Q: What surface does this nanobody cover on its target, a bacterial PTS EIIA type-2 domain-containing protein?

Target: MSMDLAKLLGEKRIISEMRSSSNQEAIKELINHLCENNFLPLEKKSETIRDLIKREDKTTTGIGSGVAIPHVNSDAVDSTLMIFGRSLEGIDFESIDNNPVNFVVLFLIPKCNDNKHLQTLATIARFFTKGDIRERLLNATSNTDILKVIETHNN

Starting nanobody: EVQLQASGGGLVQAGGSLRLSCAASGSVYRILMWAWYRQSPGKERELVAKSNFDRTYYADSVKGRFTISNDAAKNTVDLQMNSLKPEDTAVYYCNAYVFSTDGGEVDIENVWGQGTQVTVSS

Modelled complex:
């Protein structure tokens, strides 16, 4: 069954304008935000960042069309923890299509949740590759507007 | 583990056609992007064509002559090469970015096939 992306995100797990210009900076910015808002324990911050960067360095998660999906399996979470960041200027993720990334969707996935992980990644890829969705997200003016776009088209 | 197998190369006269094929096997959940690269002796590998869920790109040197296409049900990609020229002579490599389930974990892998020789005689 399809996963409800809007329930995974919530307004406090959206950064409407990221400051990062590189993949490593983006990962740090998103994880710091999760810690600041009490979604991820502070004592897990350094390890989580290190694991995400190590994973990203193996093979880019910049899958094209301005989208990156940095992710790791983590024992710091009991259920999938997701955060979305937008960059109007674009972030260098060394994407497979050589374009800057405007949308970063970061996941921390419980180590025992293989089938949900596949559904989540497939859902993200399908959702963010729609051109009308990307335009609406680029034009959104608030976290509430971003969440509405995701709610309206999440199947 | 995901593996790519390329086939379809060979010798053809200038002006002729060839169709390359590449199949993915193993722990494939979904192919995110297919690409064909080529490498002539003494040169760096160059991108020929790539295709993802959204767009197709072709190098300027092959536009209008080559067509990339894929079959999601079979996890295959083809490169139809028409109006071949001697400068198209190269080893051709298929490449894919793949959602995989290898080892019980889900990840994105950058996978390469072995090359297949294409030789275009004048």
């Amino acid at each position: 069954m399809s996963m409800d992306l809007a329930k995974l995100l919530g307004e406090k797990r959206i950064i409407s304008e990221m400051r990062s210009s590189s993949n490593q900076e983006a990962i740090k910015e998103l994880i710091n935000h999760l810690c600041e808002n009490n979604f991820l324990p502070l004592e897990k911050k350094s390890e989580t960042i290190r694991d995400l960067i190590k994973r990203e360095d193996k093979t880019t998660t910049g899958i094209g069309s301005g989208v990156a999906i940095p992710h790791v399996n983590s024992d710091a979470v009991d259920s999938t923890l997701m955060i979305f960041g937008r960059s109007l200027e674009g972030i260098d993720f060394e994407s497979i299509d050589n374009n800057p990334v405007n949308f970063v969707v970061l996941f921390l996935i419980p180590k025992c949740n293989d089938n949900k992980h596949l559904q989540t990644l497939a859902t993200i890829a399908r959702f963010f590759t729609k051109g009308d969705i990307r335009e609406r997200l680029l034009n959104a003016t608030s976290n509430t507007d971003i969440l509405k776009v995701i709610e309206t088209h999440n199947n | 583990e995901v593996q790519l197998q390329a086939s379809g190369g060979g010798l053809v006269q200038a002006g002729g056609s060839l169709r390359l094929s590449c199949a993915a096997s193993g722990s494939v959940y979904r192919i995110l992007m297919w690409a064909w690269y080529r490498q002539s002796p003494g040169k760096e590998r160059e991108l020929v064509a790539k295709s993802n869920f959204d767009r197709t790109y072709y190098a300027d040197s092959v536009k209008g002559r080559f067509t990339i296409s894929n079959d999601a049900a079979k996890n295959t990609v083809d490169l139809q090469m028409n109006s071949l020229k001697p400068e198209d002579t190269a080893v051709y490599y298929c490449n894919a970015y793949v959602f995989s389930t290898d080892g019980g974990e889900v990840d994105i892998e950058n996978v390469w096939g072995q090359g297949t020789q294409v030789t275009v005689s004048s």

A: It covers the target's Thr59–Ser65 loop, nearby Ile69, His71 and Ile96, and a helical face from Leu118 to Thr129. Numbering is sequential along each chain. All structures and binding effects here are computed, not measured.

Q: Does the nanobody's Phe53Leu variant, in CDR2, bind less or more avidly than the start?

A: About equally, by prediction, so the start remains the current lead. Phenylalanine rests against target Thr129, while leucine hardly reaches it, suggesting this contact contributes little so far.

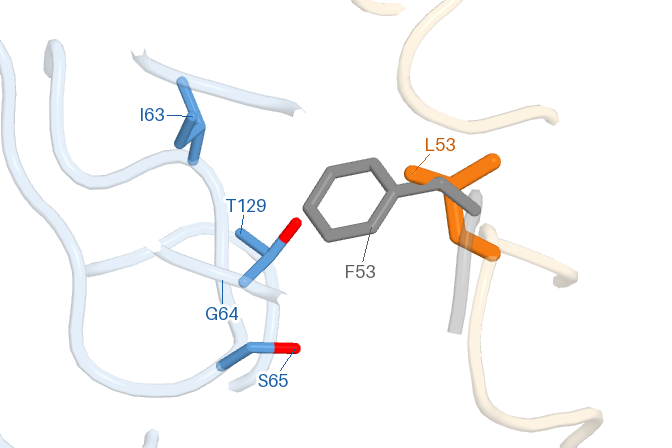
Phe53Leu near target Ile63 and Thr129, with the old side chain gray, the new one orange and target residues blue. Here and below, any dashes link polar atoms that lie close in one sampled model; the text goes by what most predictions agree on, which may be fewer bonds.

Q: Estimate whether Leu32Ile, in CDR1, improves, impairs or maintains binding.

A: It likely improves binding and becomes the current lead. Both isomers touch target Ile63, but binder Phe53 now joins them, and binder Phe99 reaches target Leu118. Isoleucine's branching may seat these hydrophobic groups better.

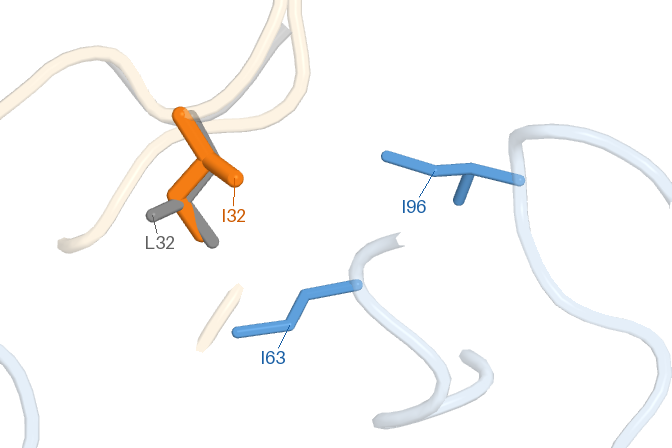
Leu32Ile beside target Ile63 and Ile96.

Q: True or false: Asn52His, in CDR2, weakens binding.

A: False; predicted binding barely shifts, and asparagine stays. Histidine keeps the hydrogen bond to target Ile63's backbone and adds contact with target Gly64, without evident benefit.

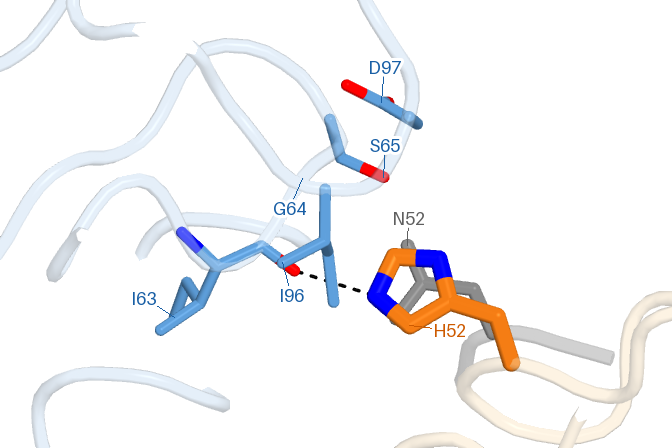
Asn52His beside target Ile63, Gly64 and Ser65.

Q: Where does Ile31Thr, in CDR1, stand relative to the current lead?

A: Ahead in predicted binding, so it is carried forward. Neither side chain touches the target consistently, so contacts leave the gain unexplained.

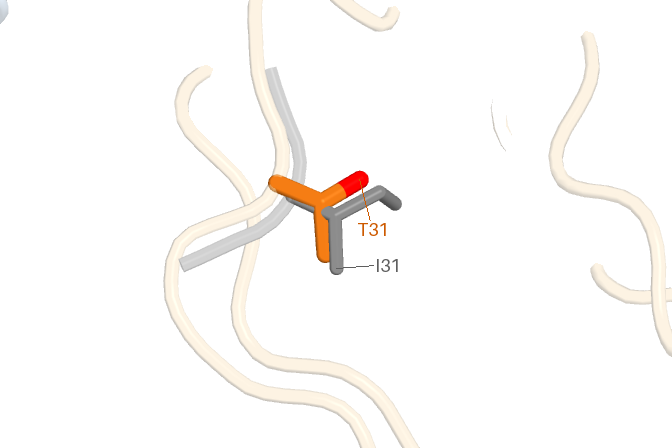
Ile31Thr, with no target residue close enough to draw.

Q: Does Tyr29Leu, in CDR1, bind less or more avidly?

A: Far less avidly, by prediction. Tyrosine lies across target Leu118, Gln119 and Ala122, whereas leucine only grazes Gln119. The broad ring probably supplies reach that leucine lacks. Binder Arg30 also approaches target Arg126, bringing positive charges together.

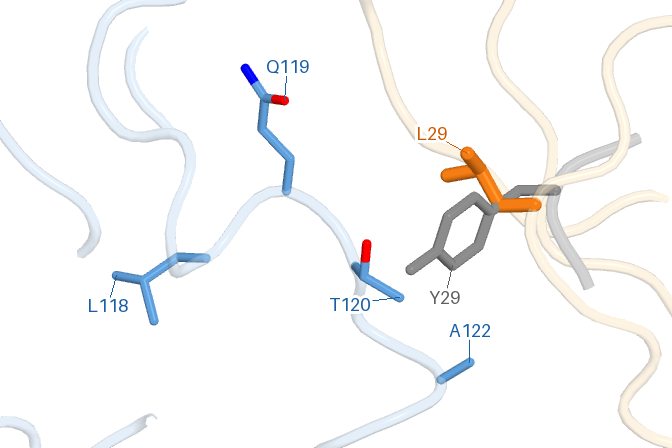
Tyr29Leu near target Leu118, Gln119 and Ala122.

Q: Estimate the effect of Phe53Tyr/Arg55Lys/Asp102Tyr, spanning CDR2 and CDR3.

A: It likely impairs binding. Binder residue 53 gives up target Ile63 and Thr129, keeps Arg126 and gains Ala125, while binder Asn52 loses its hydrogen bond. The other two positions have little or no contact before or after. No single substitution can be blamed.

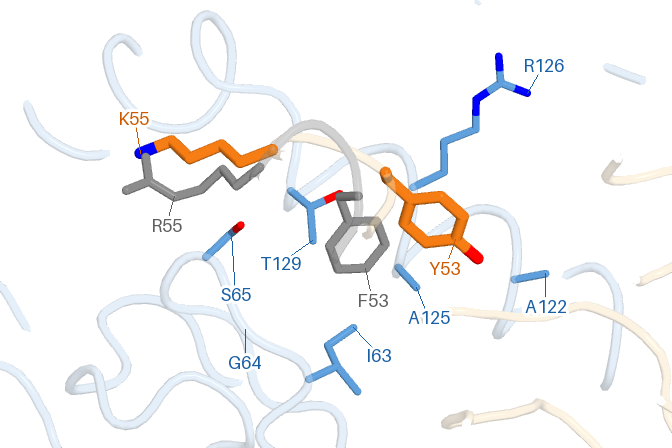
Phe53Tyr and Arg55Lys near target Ile63, Ser65, Ala125, Arg126 and Thr129.

Q: True or false: Phe53Tyr alone weakens binding.

A: True, predicted binding becomes much weaker. The ring keeps target Arg126 and Thr129 but leaves Ile63, and binder Asn52 again loses its bond to that residue's backbone. In this setting, the added hydroxyl may unsettle CDR2.

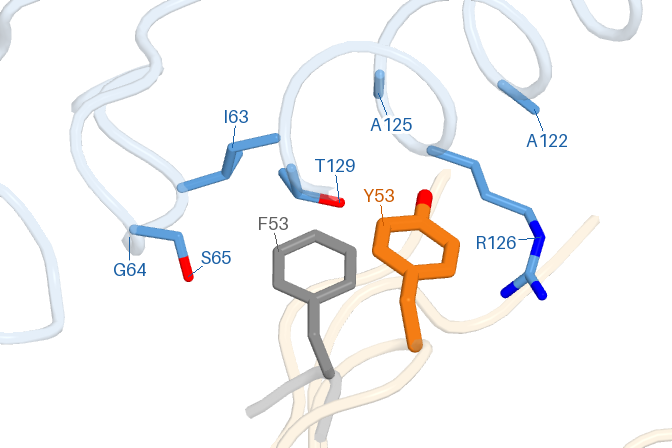
Phe53Tyr near target Ile63, Arg126 and Thr129.

Q: Where does Ser100Pro, in CDR3, stand?

A: Behind the current lead in predicted binding. Both residues only brush target Leu118, but neighboring binder Thr101 loses its contact there. Proline's constrained backbone may shift the loop.

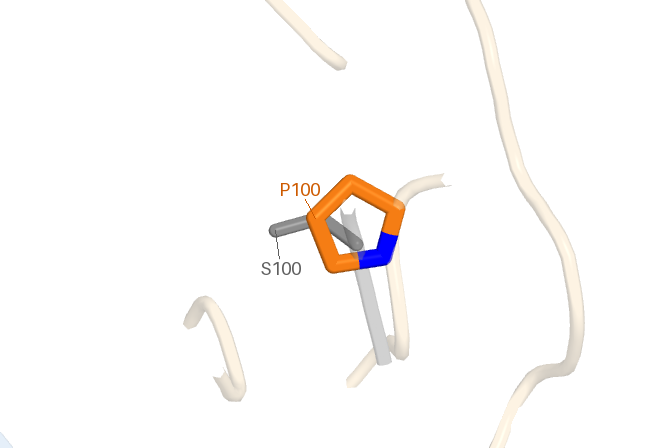
Ser100Pro, with no target residue near enough to show.

Q: Does Tyr29Trp/Tyr97Gly/Gly103His bind less or more avidly?

A: Far less avidly, by prediction. Binder Tyr29 had covered the target helix, Tyr97 had touched target Thr60 and Ile96, and Gly103 had skimmed target Asn113. The variant cannot be placed reliably, so its contacts are unknown and the cause is unresolved.

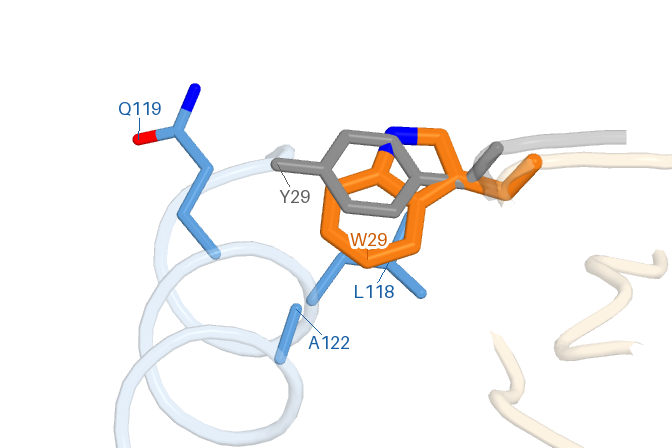
Tyr29Trp with target Leu118, Gln119 and Ala122.

Q: Estimate the effect of Tyr97Gln, in CDR3.

A: It likely impairs binding severely. Glutamine still touches target Ile96 but trades packing against target Thr60 for a hydrogen bond to its backbone. Binder Tyr29 also slips off target Ala122. The new bond apparently cannot replace the ring's bulk.

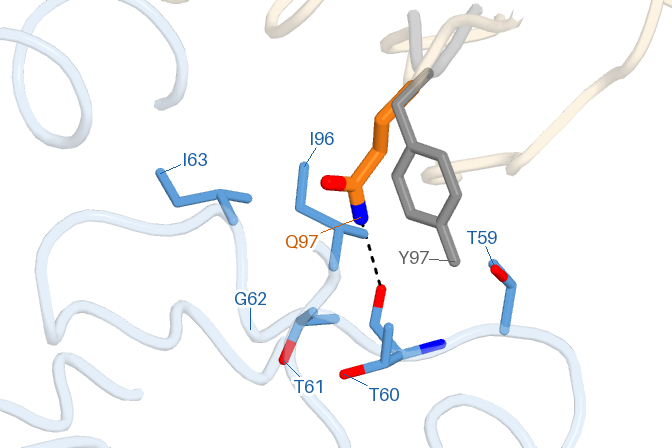
Tyr97Gln beside target Thr60 and Ile96.

Q: True or false: Val106Pro, in CDR3, weakens binding.

A: False; predicted binding hardly moves, and valine stays. Of valine's target contacts, Ile109, His117, Leu118 and Leu121, proline keeps only Leu118. New contacts may compensate: binder Arg55 bonds to target Ser65, and binder Thr101 meets target Asn115.

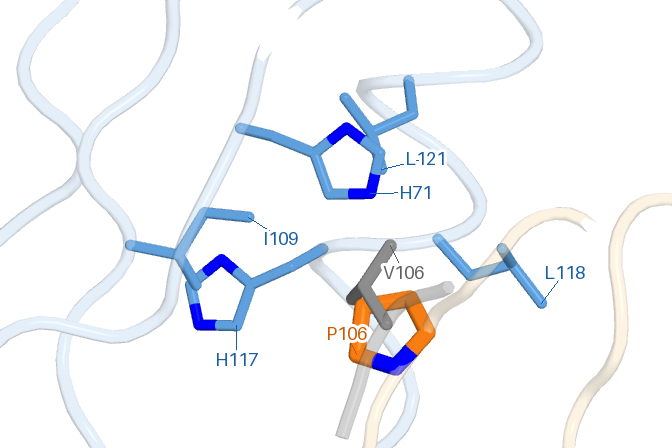
Val106Pro among target Ile109, His117, Leu118 and Leu121.

Q: Where does Met33Gln/Asn52His/Phe53Tyr stand?

A: Ahead in predicted binding, making it the current lead. Gln33 touches target Ile96 as methionine did. Tyr53 again leaves target Ile63, but His52 holds the backbone bond that asparagine lost beside tyrosine, and touches target Gly64. Binder Arg55 and Tyr97 gain hydrogen bonds to target Ser65 and Thr60, while binder Lys50 loses one to Ile96. Histidine may accommodate the tyrosine, though Gln33's part is not isolated.

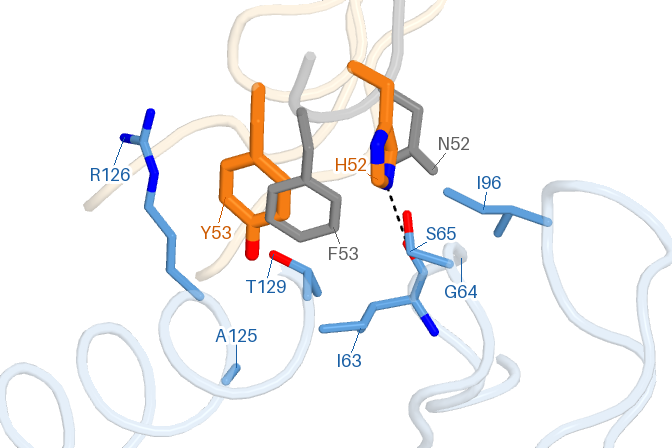
Asn52His and Phe53Tyr near target Ile63, Gly64, Arg126 and Thr129.

Q: Does Ile32Leu/Tyr53Phe/Arg55Lys bind less or more avidly?

A: Far less avidly, by prediction. Binder positions 32 and 53 keep their partners, but lysine lacks arginine's hydrogen bond to target Ser65. Binder Phe99 also leaves target Leu118, and binder Val106 loses a backbone bond to target Asn73. The three substitutions may share the cost.

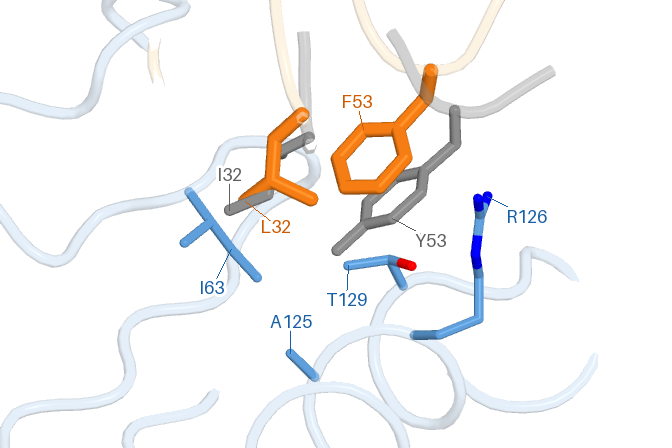
Ile32Leu and Tyr53Phe near target Ile63, Arg126 and Thr129.

Q: Estimate the effect of Tyr53Phe alone.

A: It likely impairs binding. Phenylalanine regains target Ile63, but binder Tyr97 loses both that residue and its bond to target Thr60, and binder Phe99 leaves target Leu118. Tyrosine, costly earlier, is now preferred, so the choice appears to depend on its neighbors.

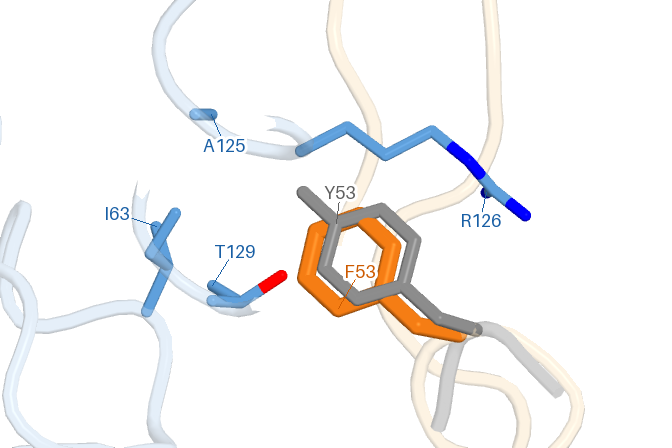
Tyr53Phe near target Ile63, Arg126 and Thr129.

Q: True or false: Val106Pro weakens this current lead.

A: False; predicted binding is again about level, and valine stays. Proline, which has no backbone NH, loses the bond to target Asn73 and touches only Leu118. Binder Asp107 exchanges a salt bridge with target Lys58 for a hydrogen bond to target His71, perhaps offsetting part of the loss.

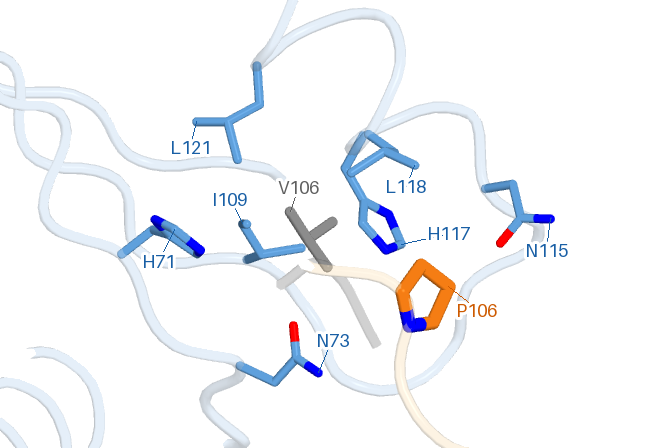
Val106Pro near target Asn73, Ile109, Leu118 and Leu121.

Q: Where does Tyr29Ile stand?

A: Behind in predicted binding. Isoleucine keeps target Gln119 but loses Leu118 and Ala122, and a new hydrogen bond from binder Arg30 to target Thr123 does not make up the difference. Like leucine, it seems too small to span this face.

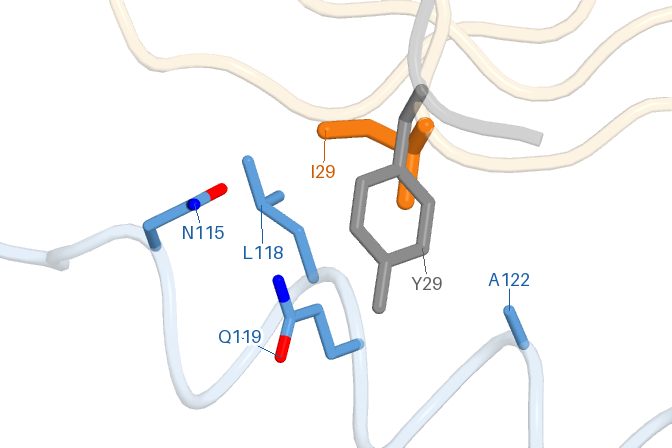
Tyr29Ile near target Leu118, Gln119 and Ala122.

Q: Which design is best overall?

A: The one carrying Ile31Thr/Leu32Ile/Met33Gln/Asn52His/Phe53Tyr. It is predicted to bind far better than the start, with moderate confidence in the modelled interface.

Final nanobody: EVQLQASGGGLVQAGGSLRLSCAASGSVYRTIQWAWYRQSPGKERELVAKSHYDRTYYADSVKGRFTISNDAAKNTVDLQMNSLKPEDTAVYYCNAYVFSTDGGEVDIENVWGQGTQVTVSS

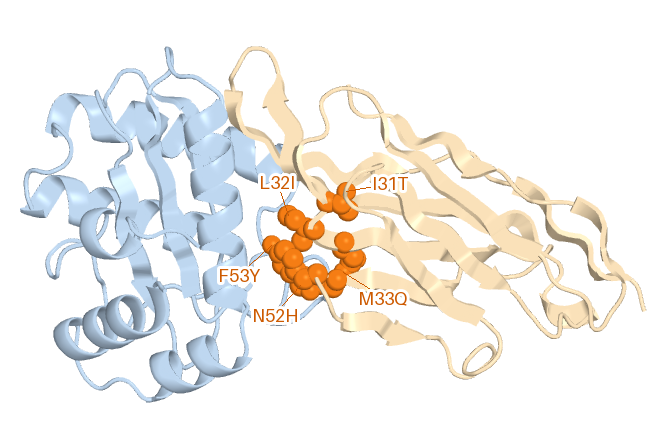
The final complex, with the target pale blue, the binder pale orange and side chains that differ from the start as orange spheres.

Q: What does this target want from a binder?

A: The predictions favor tyrosine at binder position 29, across the target helix, and at 97, between target Thr60, Ile63 and Ile96. They prefer isoleucine at 32, against target Ile63, and threonine at 31, for unclear reasons. Tyr53, against target Arg126 and Thr129, is favored in company with His52 and Gln33.

Binder Phe99 and Ile108 supply hydrophobic packing around target Ile69, while binder Asp54 pairs with target Arg126, and binder Asp107 with target Arg55 and Lys58, though no variant tests these four. Binder Arg55 bonds to target Ser65, and position 106 accepts valine or proline. The predictions argue against smaller aliphatic residues at 29, glutamine at 97, proline at 100, and introducing Tyr53 while Met33 and Asn52 remain.